Mutating a minibinder against the bacteriophage T5 Orf172 DNA-binding domain-containing protein

Target sequence: MTTTPPGSCAVCADARHPGAPLPLCLAHLLEAHDWAAGEFGVTDLLPSPCAFCGSRLGVRYPSGWLCAVCEWRAGELPPEGAAASRVDVVYYLRFRDRIKIGTTANPAQRFASLPHDEVLAFERGDRTWEQRRHAEFADLRIPGTEWFETDARLLRHVAGLRAAAGDPWALLARWRSERAARA

Starting binder, 71 residues: RLVPRRWLRVIVEFRNADGLLDLILIYVPPRSPRAVIEERARRQLREDYGLEDPEFRLEITPVVIRLRGRR

A model of the two together, with the target as the first chain:
Amino acid sequence: MTTTPPGSCAVCADARHPGAPLPLCLAHLLEAHDWAAGEFGVTDLLPSPCAFCGSRLGVRYPSGWLCAVCEWRAGELPPEGAAASRVDVVYYLRFRDRIKIGTTANPAQRFASLPHDEVLAFERGDRTWEQRRHAEFADLRIPGTEWFETDARLLRHVAGLRAAAGDPWALLARWRSERAARA
Amino acid sequence: RLVPRRWLRVIVEFRNADGLLDLILIYVPPRSPRAVIEERARRQLREDYGLEDPEFRLEITPVVIRLRGRR
């Protein structure tokens, strides 16, 4: 046995558990799991979207859930005012060589379910404004899809939005603060 | 310290109510069986797009997401 790797546990004399991803018996697999779960948590989906960012990505500890994106602990009160200031935006997301133009009142939550490499820009607007942008760039729509080509005209439009406003997330935060002040 | 967490990144290609191809993104734990991933995709499409029996294709990629561990 010692000269040929048997199906045995690396820690003790017991057999490797059938189908185990590591050469461990069931007892040592469970011990390793319990230690790691206590120290770092177990990767899983949050039972409800994160109150801070809307993500469903979570890490479960014996003590509770942590959002994997923003580290909010499930059950903690959200920051005062965070959920009260909704601002409709038209967003521009790049995924690979394509751009999506859409609308949302909650970009962090929406983007948790949209593939994207980069958030290019925001502008104020709802479905009506989104429809106008879709019409404006209709010639750039990839046929049969919800996506647009990364053509120079669309990239210049996005560059103009960024030059005027800077970082899209900072802009959104400013709009939310302005709305909260009016309410 | 950042803790490396393994996930499966799942890009779901589907046709929306207007018949246009669109994409959504979900994450599931590593080693999730394909049937579990498909059920998660179906649930997301129902919740977000109202699609009751969608046809879809999956692109599944292992990824590492780093987050701050806690004690």
């Amino acid at each position: 046995m010692t000269t040929t790797p048997p199906g045995s546990c690396a820690v003790c004399a017991d057999a490797r558990h059938p189908g185990a991803p590591l050469p461990l018996c069931l007892a040592h697999l469970l011990e390793a799991h319990d230690w790691a779960a206590g120290e770092f948590g177990v990767t899983d989906l949050l039972p409800s979207p994160c109150a801070f960012c809307g993500s469903r990505l979570g890490v479960r500890y014996p003590s509770g859930w942590l959002c994997a994106v923003c580290e909010w602990r499930a059950g903690e009160l959200p920051p005062e005012g965070a959920a009260a200031s909704r601002v409709d935006v038209v967003y521009y997301l790049r995924f690979r060589d394509r751009i999506k133009i859409g609308t949302t009142a909650n970009p962090a939550q929406r983007f948790a379910s949209l593939p994207h490499d980069e958030v290019l820009a925001f502008e104020r607007g709802d479905r009506t404004w989104e429809q106008r942008r879709h019409a404006e760039f209709a010639d750039l729509r990839i046929p049969g899809t919800e996506w647009f080509e990364t053509d120079a005209r669309l990239l210049r439009h996005v560059a103009g939005l960024r030059a005027a406003a800077g970082d899209p997330w900072a802009l959104l935060a400013r709009w939310r603060s302005e709305r909260a002040a009016r309410a | 310290r950042l803790v490396p967490r393994r996930w499966l990144r799942v890009i779901v290609e589907f046709r929306n109510a207007d018949g246009l191809l669109d994409l959504i993104l979900i994450y599931v734990p590593p080693r999730s069986p394909r049937a579990v991933i498909e059920e998660r995709a179906r649930r997301q499409l129902r919740e977000d797009y109202g699609l009751e029996d969608p046809e879809f294709r999956l692109e599944i990629t292992p990824v590492v997401i780093r987050l701050r561990g806690r004690r």

All structures and outcomes here were computed predictions, with nothing measured in a lab.

1. The first step changed the binder's second strand, D to H at position 22 and Y to W at position 27. D22 had formed a salt bridge with target K100 and rested against target E146, while Y27 lay on target L57. Put simply, the pair was predicted to make the binder stick far less tightly. No reliable placement emerged, and either the lost charge or the larger ring could have been responsible. The starting design remained the current lead.

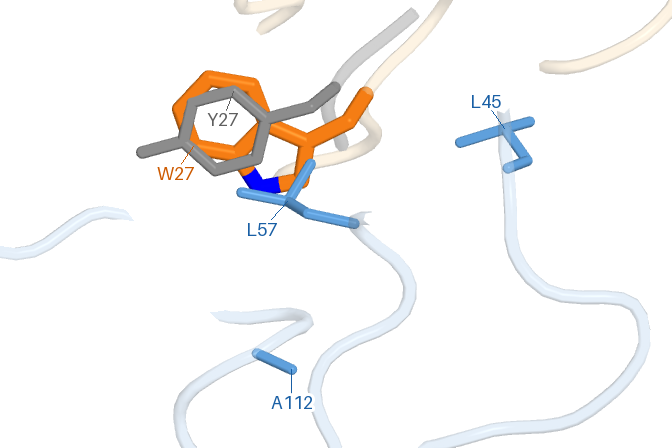
Y to W at position 27 near target L45, L57 and A112, with the old side chain gray, the new one orange and target residues blue. Here and below, any dashes link polar atoms that lie close in one sampled model; the text follows the consensus of the predictions, so the two can differ.

2. Next came D to E at position 48, a helix residue with no consistent target contact. In this model, the binder appeared about as good as before. The longer acid formed a salt bridge with target R110 and a hydrogen bond with target S113, while binder R5 stopped packing against target T43. These changes may have offset each other, and the mutation was not kept.

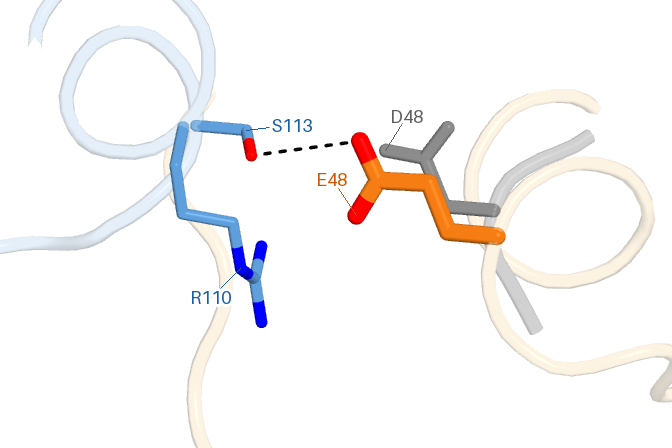
D to E at position 48, with target R110 and S113.

3. This step combined D to E at position 48 with E to I at position 59, in the third strand. D48 had no lasting contact, whereas E59 paired with target R96. Our calculations indicated that the combination strongly disfavored complex formation. The binder could not be placed with confidence. Since E48 alone was neutral, trading the salt bridge for a hydrocarbon side chain was the likelier cause.

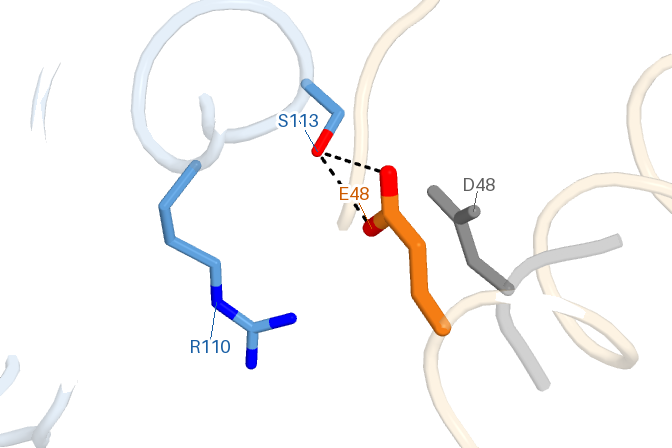
D to E at position 48 in the double mutant, with target R110 and S113.

4. Two first-strand mutations followed, R to G at position 5 and R to N at position 9. R5 had hydrogen-bonded to target T43 and the backbone of target F40 and G41, and R9 sat near the like-charged target R96. Per the model, binding moved downward. G5 only grazed target T43, N9 held no contact, and the binder shifted, separating its W7 from target L57. Losing R5's hydrogen bonds plausibly mattered, though neither mutation was tested alone.

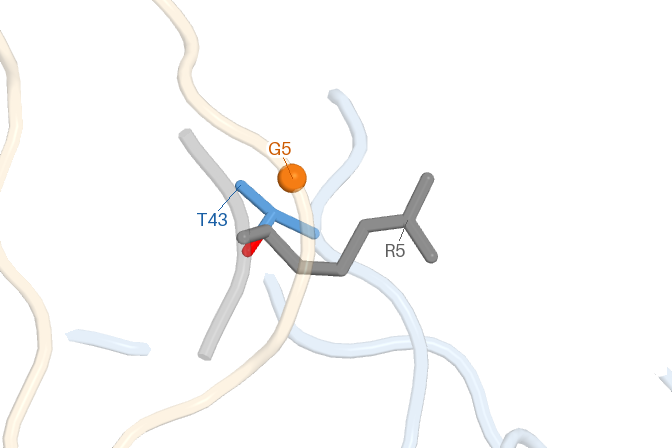
R to G at position 5 near target T43, with the old binder overlaid on the new pose.

5. Here the mutations were L to I at position 23 and R to H at position 68. Second-strand L23 had nestled against target F95, P115 and W147, and loop residue R68 against target E71. The prediction was a large regression from the current lead, with no dependable arrangement of the complex. Isoleucine branches closer to the backbone and may have fitted that hydrophobic patch poorly, but H68 could also have contributed.

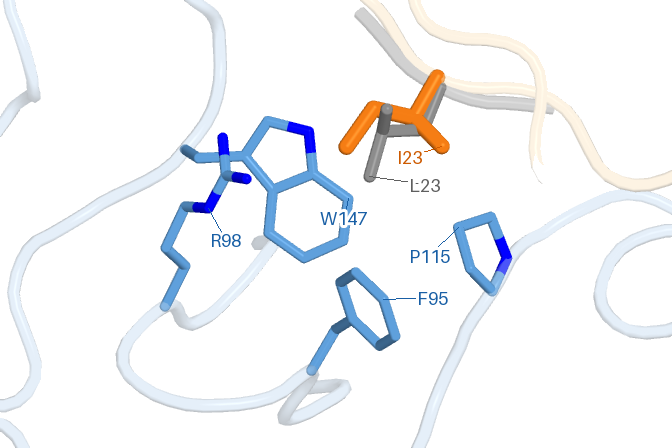
L to I at position 23, with target F95, R98, P115 and W147.

6. L to H at position 23 then changed only the leucine facing target F95, P115 and W147. The binder was predicted to stick much less tightly, and the model settled on no convincing complex. A flat, polar ring probably suited those nonpolar neighbors badly. Together with step 5, this suggested that both greasiness and shape mattered here.

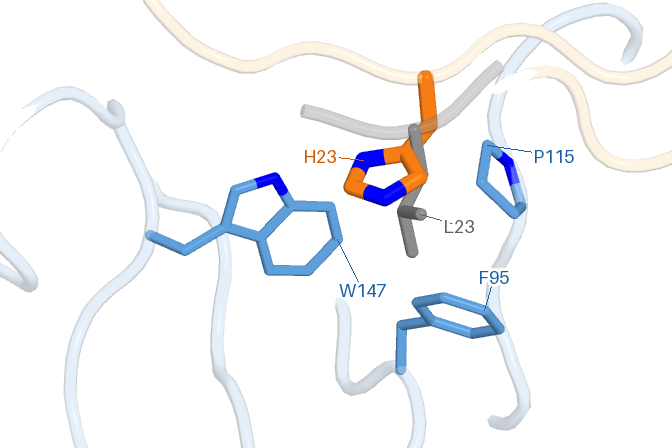
L to H at position 23, with target F95, P115 and W147.

7. D to N at position 22 replaced the acid paired with target K100 by an amide of similar size. In this model, that left the binder far worse at binding, without a trustworthy placement. Because the shape hardly changed, the negative charge was probably important, despite the nearby acid of target E146.

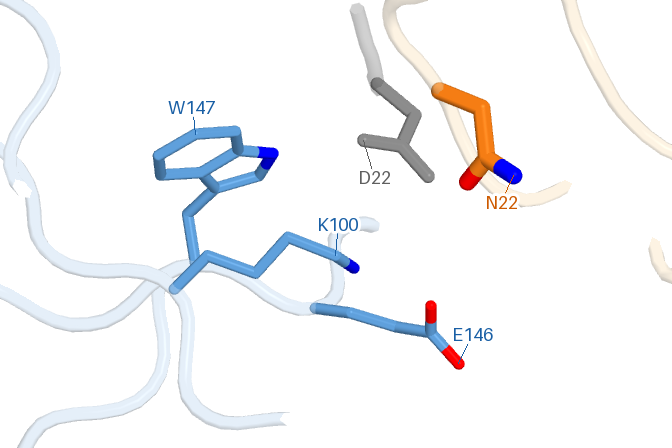
D to N at position 22, with target K100, E146 and W147.

8. The next mutation was L to K at position 21. This second-strand leucine had leaned on target T145 and made backbone hydrogen bonds with target G144 and E146. Our calculations indicated that lysine disfavored complex formation. Of those contacts, only the bond to G144 survived. Leucine's packing may have helped hold the two backbones together.

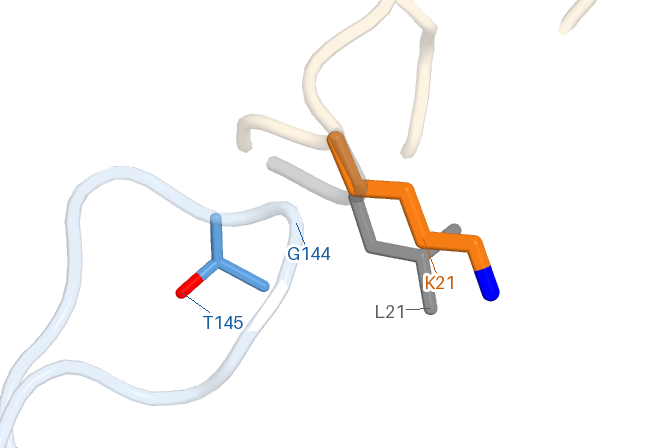
L to K at position 21, with target G144 and T145.

9. D to L at position 22 put a hydrophobic residue in place of target K100's salt-bridge partner. Modelled binding fell below that of the current lead. L22 found no stable contact, and binder N16 and L21 lost their hydrogen bonds to target E146, so the aspartate apparently steadied its neighbors too. The contacts did not explain why leucine cost less than asparagine.

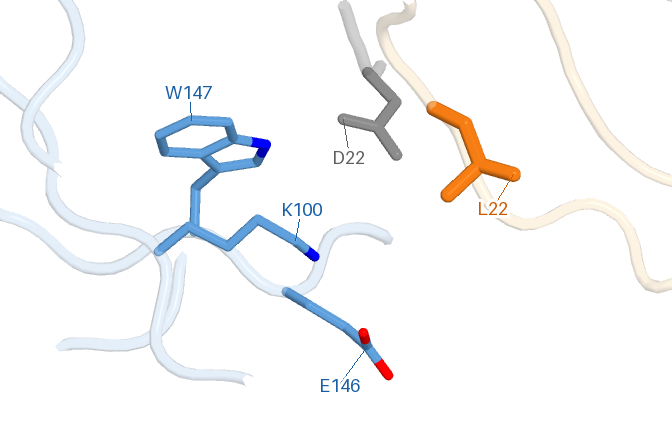
D to L at position 22, with target K100, E146 and W147.

10. I to A at position 24 shortened a second-strand residue that only brushed target S113 and P115. The computed result was an improvement, and this became the current lead. A24 touched the same residues just as lightly. Binder R70 was no longer close to the like-charged target R73, but the contacts offered no clear reason for the gain.

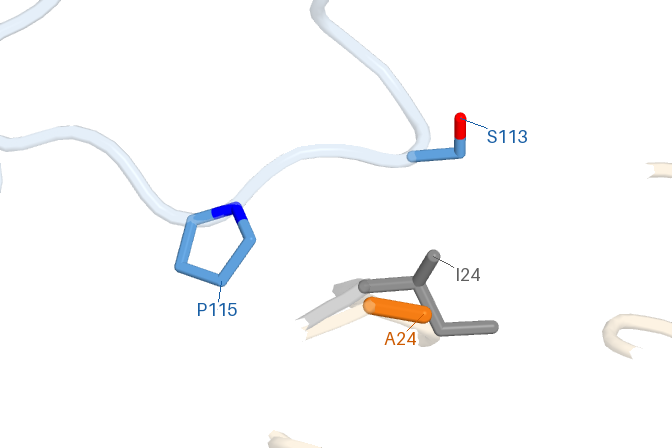
I to A at position 24, with target S113 and P115.

11. With A24 in place, Y to L at position 27 swapped out the ring lying on target L57. Put simply, the binder was predicted to stick about as tightly as before. Leucine covered the same target residue, suggesting that a moderate hydrophobic surface was enough. The current lead kept its tyrosine.

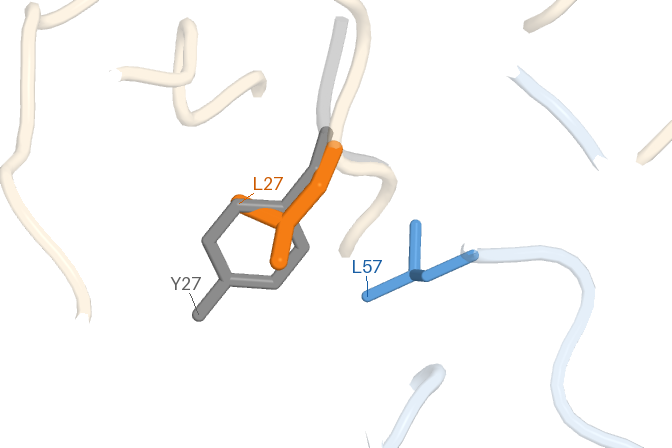
Y to L at position 27, with target L57.

12. This step made L to F at position 20 and L to I at position 21. L20 had lain along target G144, T145 and E146, and L21 had touched T145 and bonded to that loop's backbone. The modelled binder came out worse at binding. Both new residues lost contact with target E146, and I21 also left target T145. The altered shapes probably fitted the loop less closely, though their effects could not be separated.

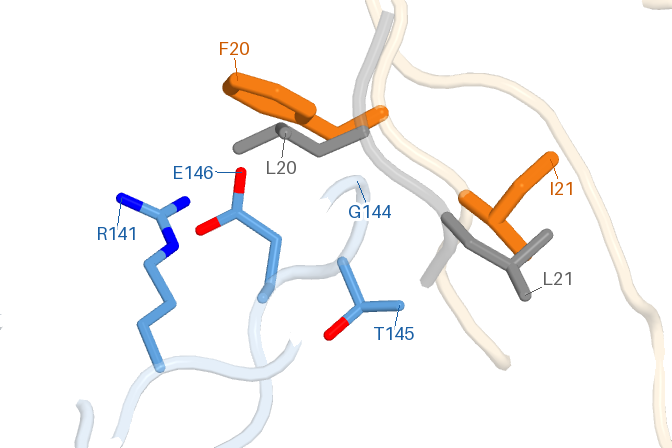
L to F at position 20 and L to I at position 21, with target R141, G144, T145 and E146.

13. Next were R to E at position 43 and I to L at position 65. R43, in the helix, had no regular target contact, and third-strand I65 scarcely reached target L57. Our calculations indicated that the pair favored complex formation, making it the current lead. E43 still made no steady contact, but binder L65 and L67 now packed against target L57. Binder R68 and G69 gained backbone hydrogen bonds to target A68 and E71, respectively, while binder R5 and R70 lost some contacts. Better hydrophobic coverage was a plausible reason, although the charge reversal might also have helped.

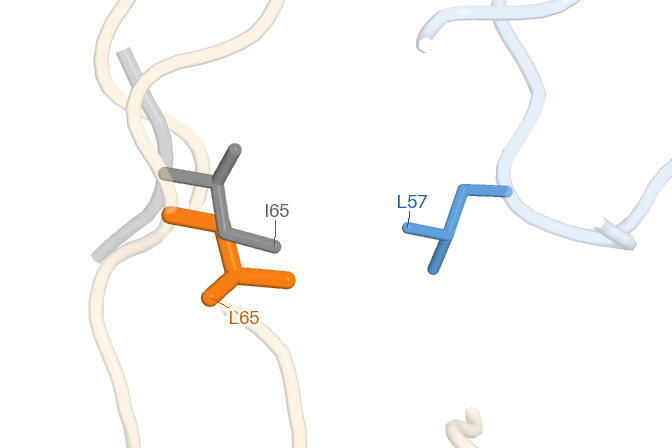
I to L at position 65, with target L57.

14. On that background came L to Y at position 20 and D to S at position 22. L20 had covered target G144 through E146, while D22 paired with target K100 and now also hydrogen-bonded to target W147. Per the model, binding declined. Y20 added a hydrogen bond to target R141, but S22 held no contact, and binder L21 lost its hold on target T145 and E146. The missing acid fitted the earlier pattern, though tyrosine may have shared the blame.

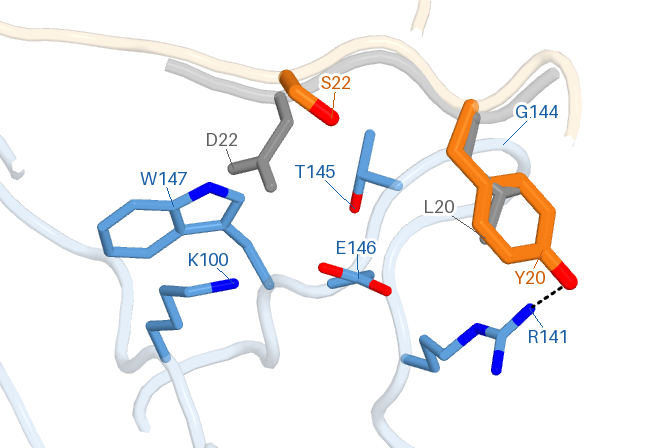
L to Y at position 20 and D to S at position 22, with target K100, R141, G144, T145, E146 and W147.

15. L to M at position 25 changed a second-strand residue that packed against target S113, L114 and P115 and bonded to the S113 backbone. The prediction showed essentially no change from the current lead. Methionine kept all of this except the packing on S113, which binder Q44 picked up, and binder D48 paired with target R110. A flexible hydrophobic chain seemed an adequate substitute, but it was not adopted.

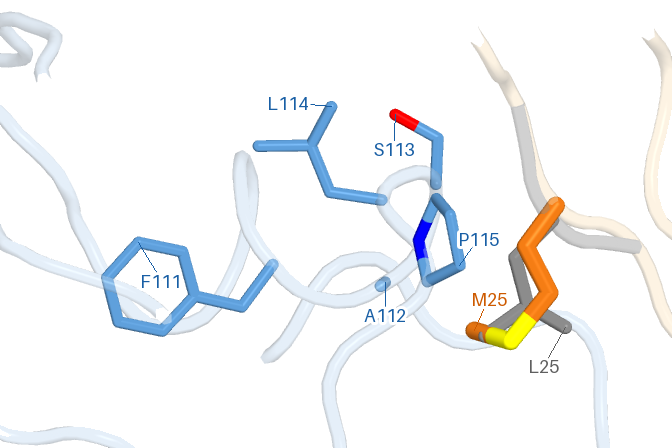
L to M at position 25, with target F111, A112, S113, L114 and P115.

16. L to W at position 25 placed a large ring where leucine had met target S113, L114 and P115. The binder was predicted to stick less tightly. Tryptophan retained those contacts and reached target H116, while binder R70 lost a hydrogen bond to the backbone of target E39. The ring's bulk may have strained the fit, though the local contacts showed no obvious fault.

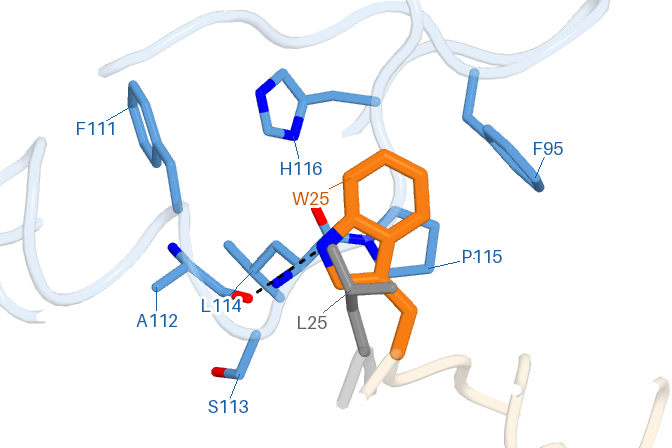
L to W at position 25, with target F95, F111, A112, S113, L114, P115 and H116.

17. L to Y at position 20 was made alone, replacing the leucine along target G144, T145 and E146. In this model, it left the binder worse at binding. Y20 touched only G144, and binder L21 again lost its contacts with T145 and E146, even with D22 present. As in steps 12 and 14, an aromatic ring here seemed to loosen the neighboring backbone pairing.

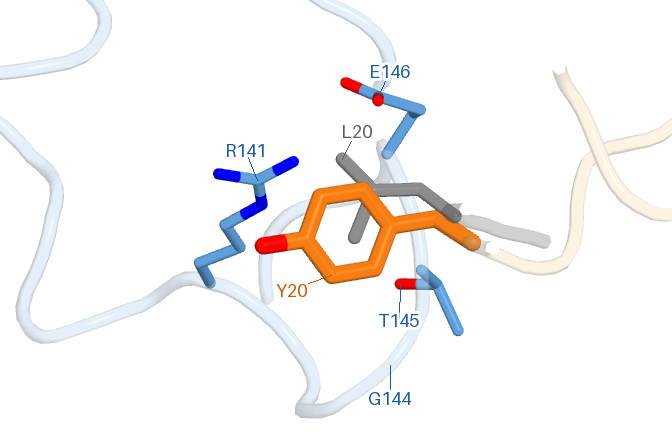
L to Y at position 20, with target R141, G144, T145 and E146.

The best design came from step 13 and carried I to A at position 24, R to E at position 43 and I to L at position 65. Its interface was modelled with confidence, and its predicted binding was far better than the starting design's.

Final sequence: RLVPRRWLRVIVEFRNADGLLDLALIYVPPRSPRAVIEERAREQLREDYGLEDPEFRLEITPVVLRLRGRR

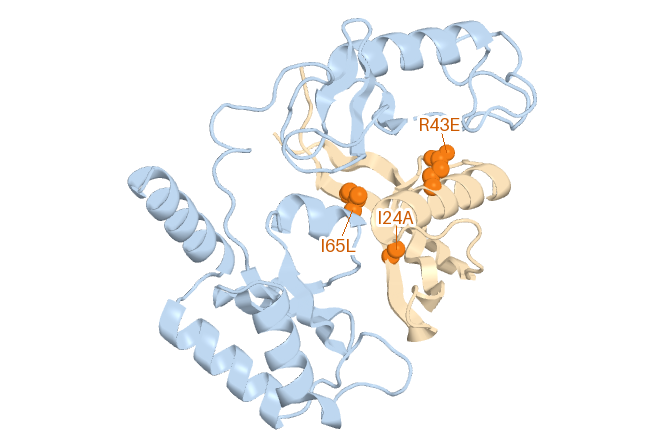
The final complex, with the target pale blue, the binder pale orange and side chains that differ from the start as orange spheres.

For this target, the predictions favored a closely fitted second strand. That meant leucines at binder positions 20 and 21 along target G144 through E146, aspartate at 22 for target K100, and leucine at 23 against target F95, P115 and W147. Alanine was preferred to isoleucine at 24, while 25 accepted leucine or methionine beside target L114 and P115.

Elsewhere, the predictions favored hydrophobic cover for target L57, from tyrosine or leucine at binder position 27 and probably leucine at 65, which was only tested together with E43. Less directly, they supported keeping binder R5 against target T43 and binder E59 against target R96. The changes to avoid were aromatic rings at binder position 20, lysine at 21, loss of the acid at 22, histidine at 23 and tryptophan at 25.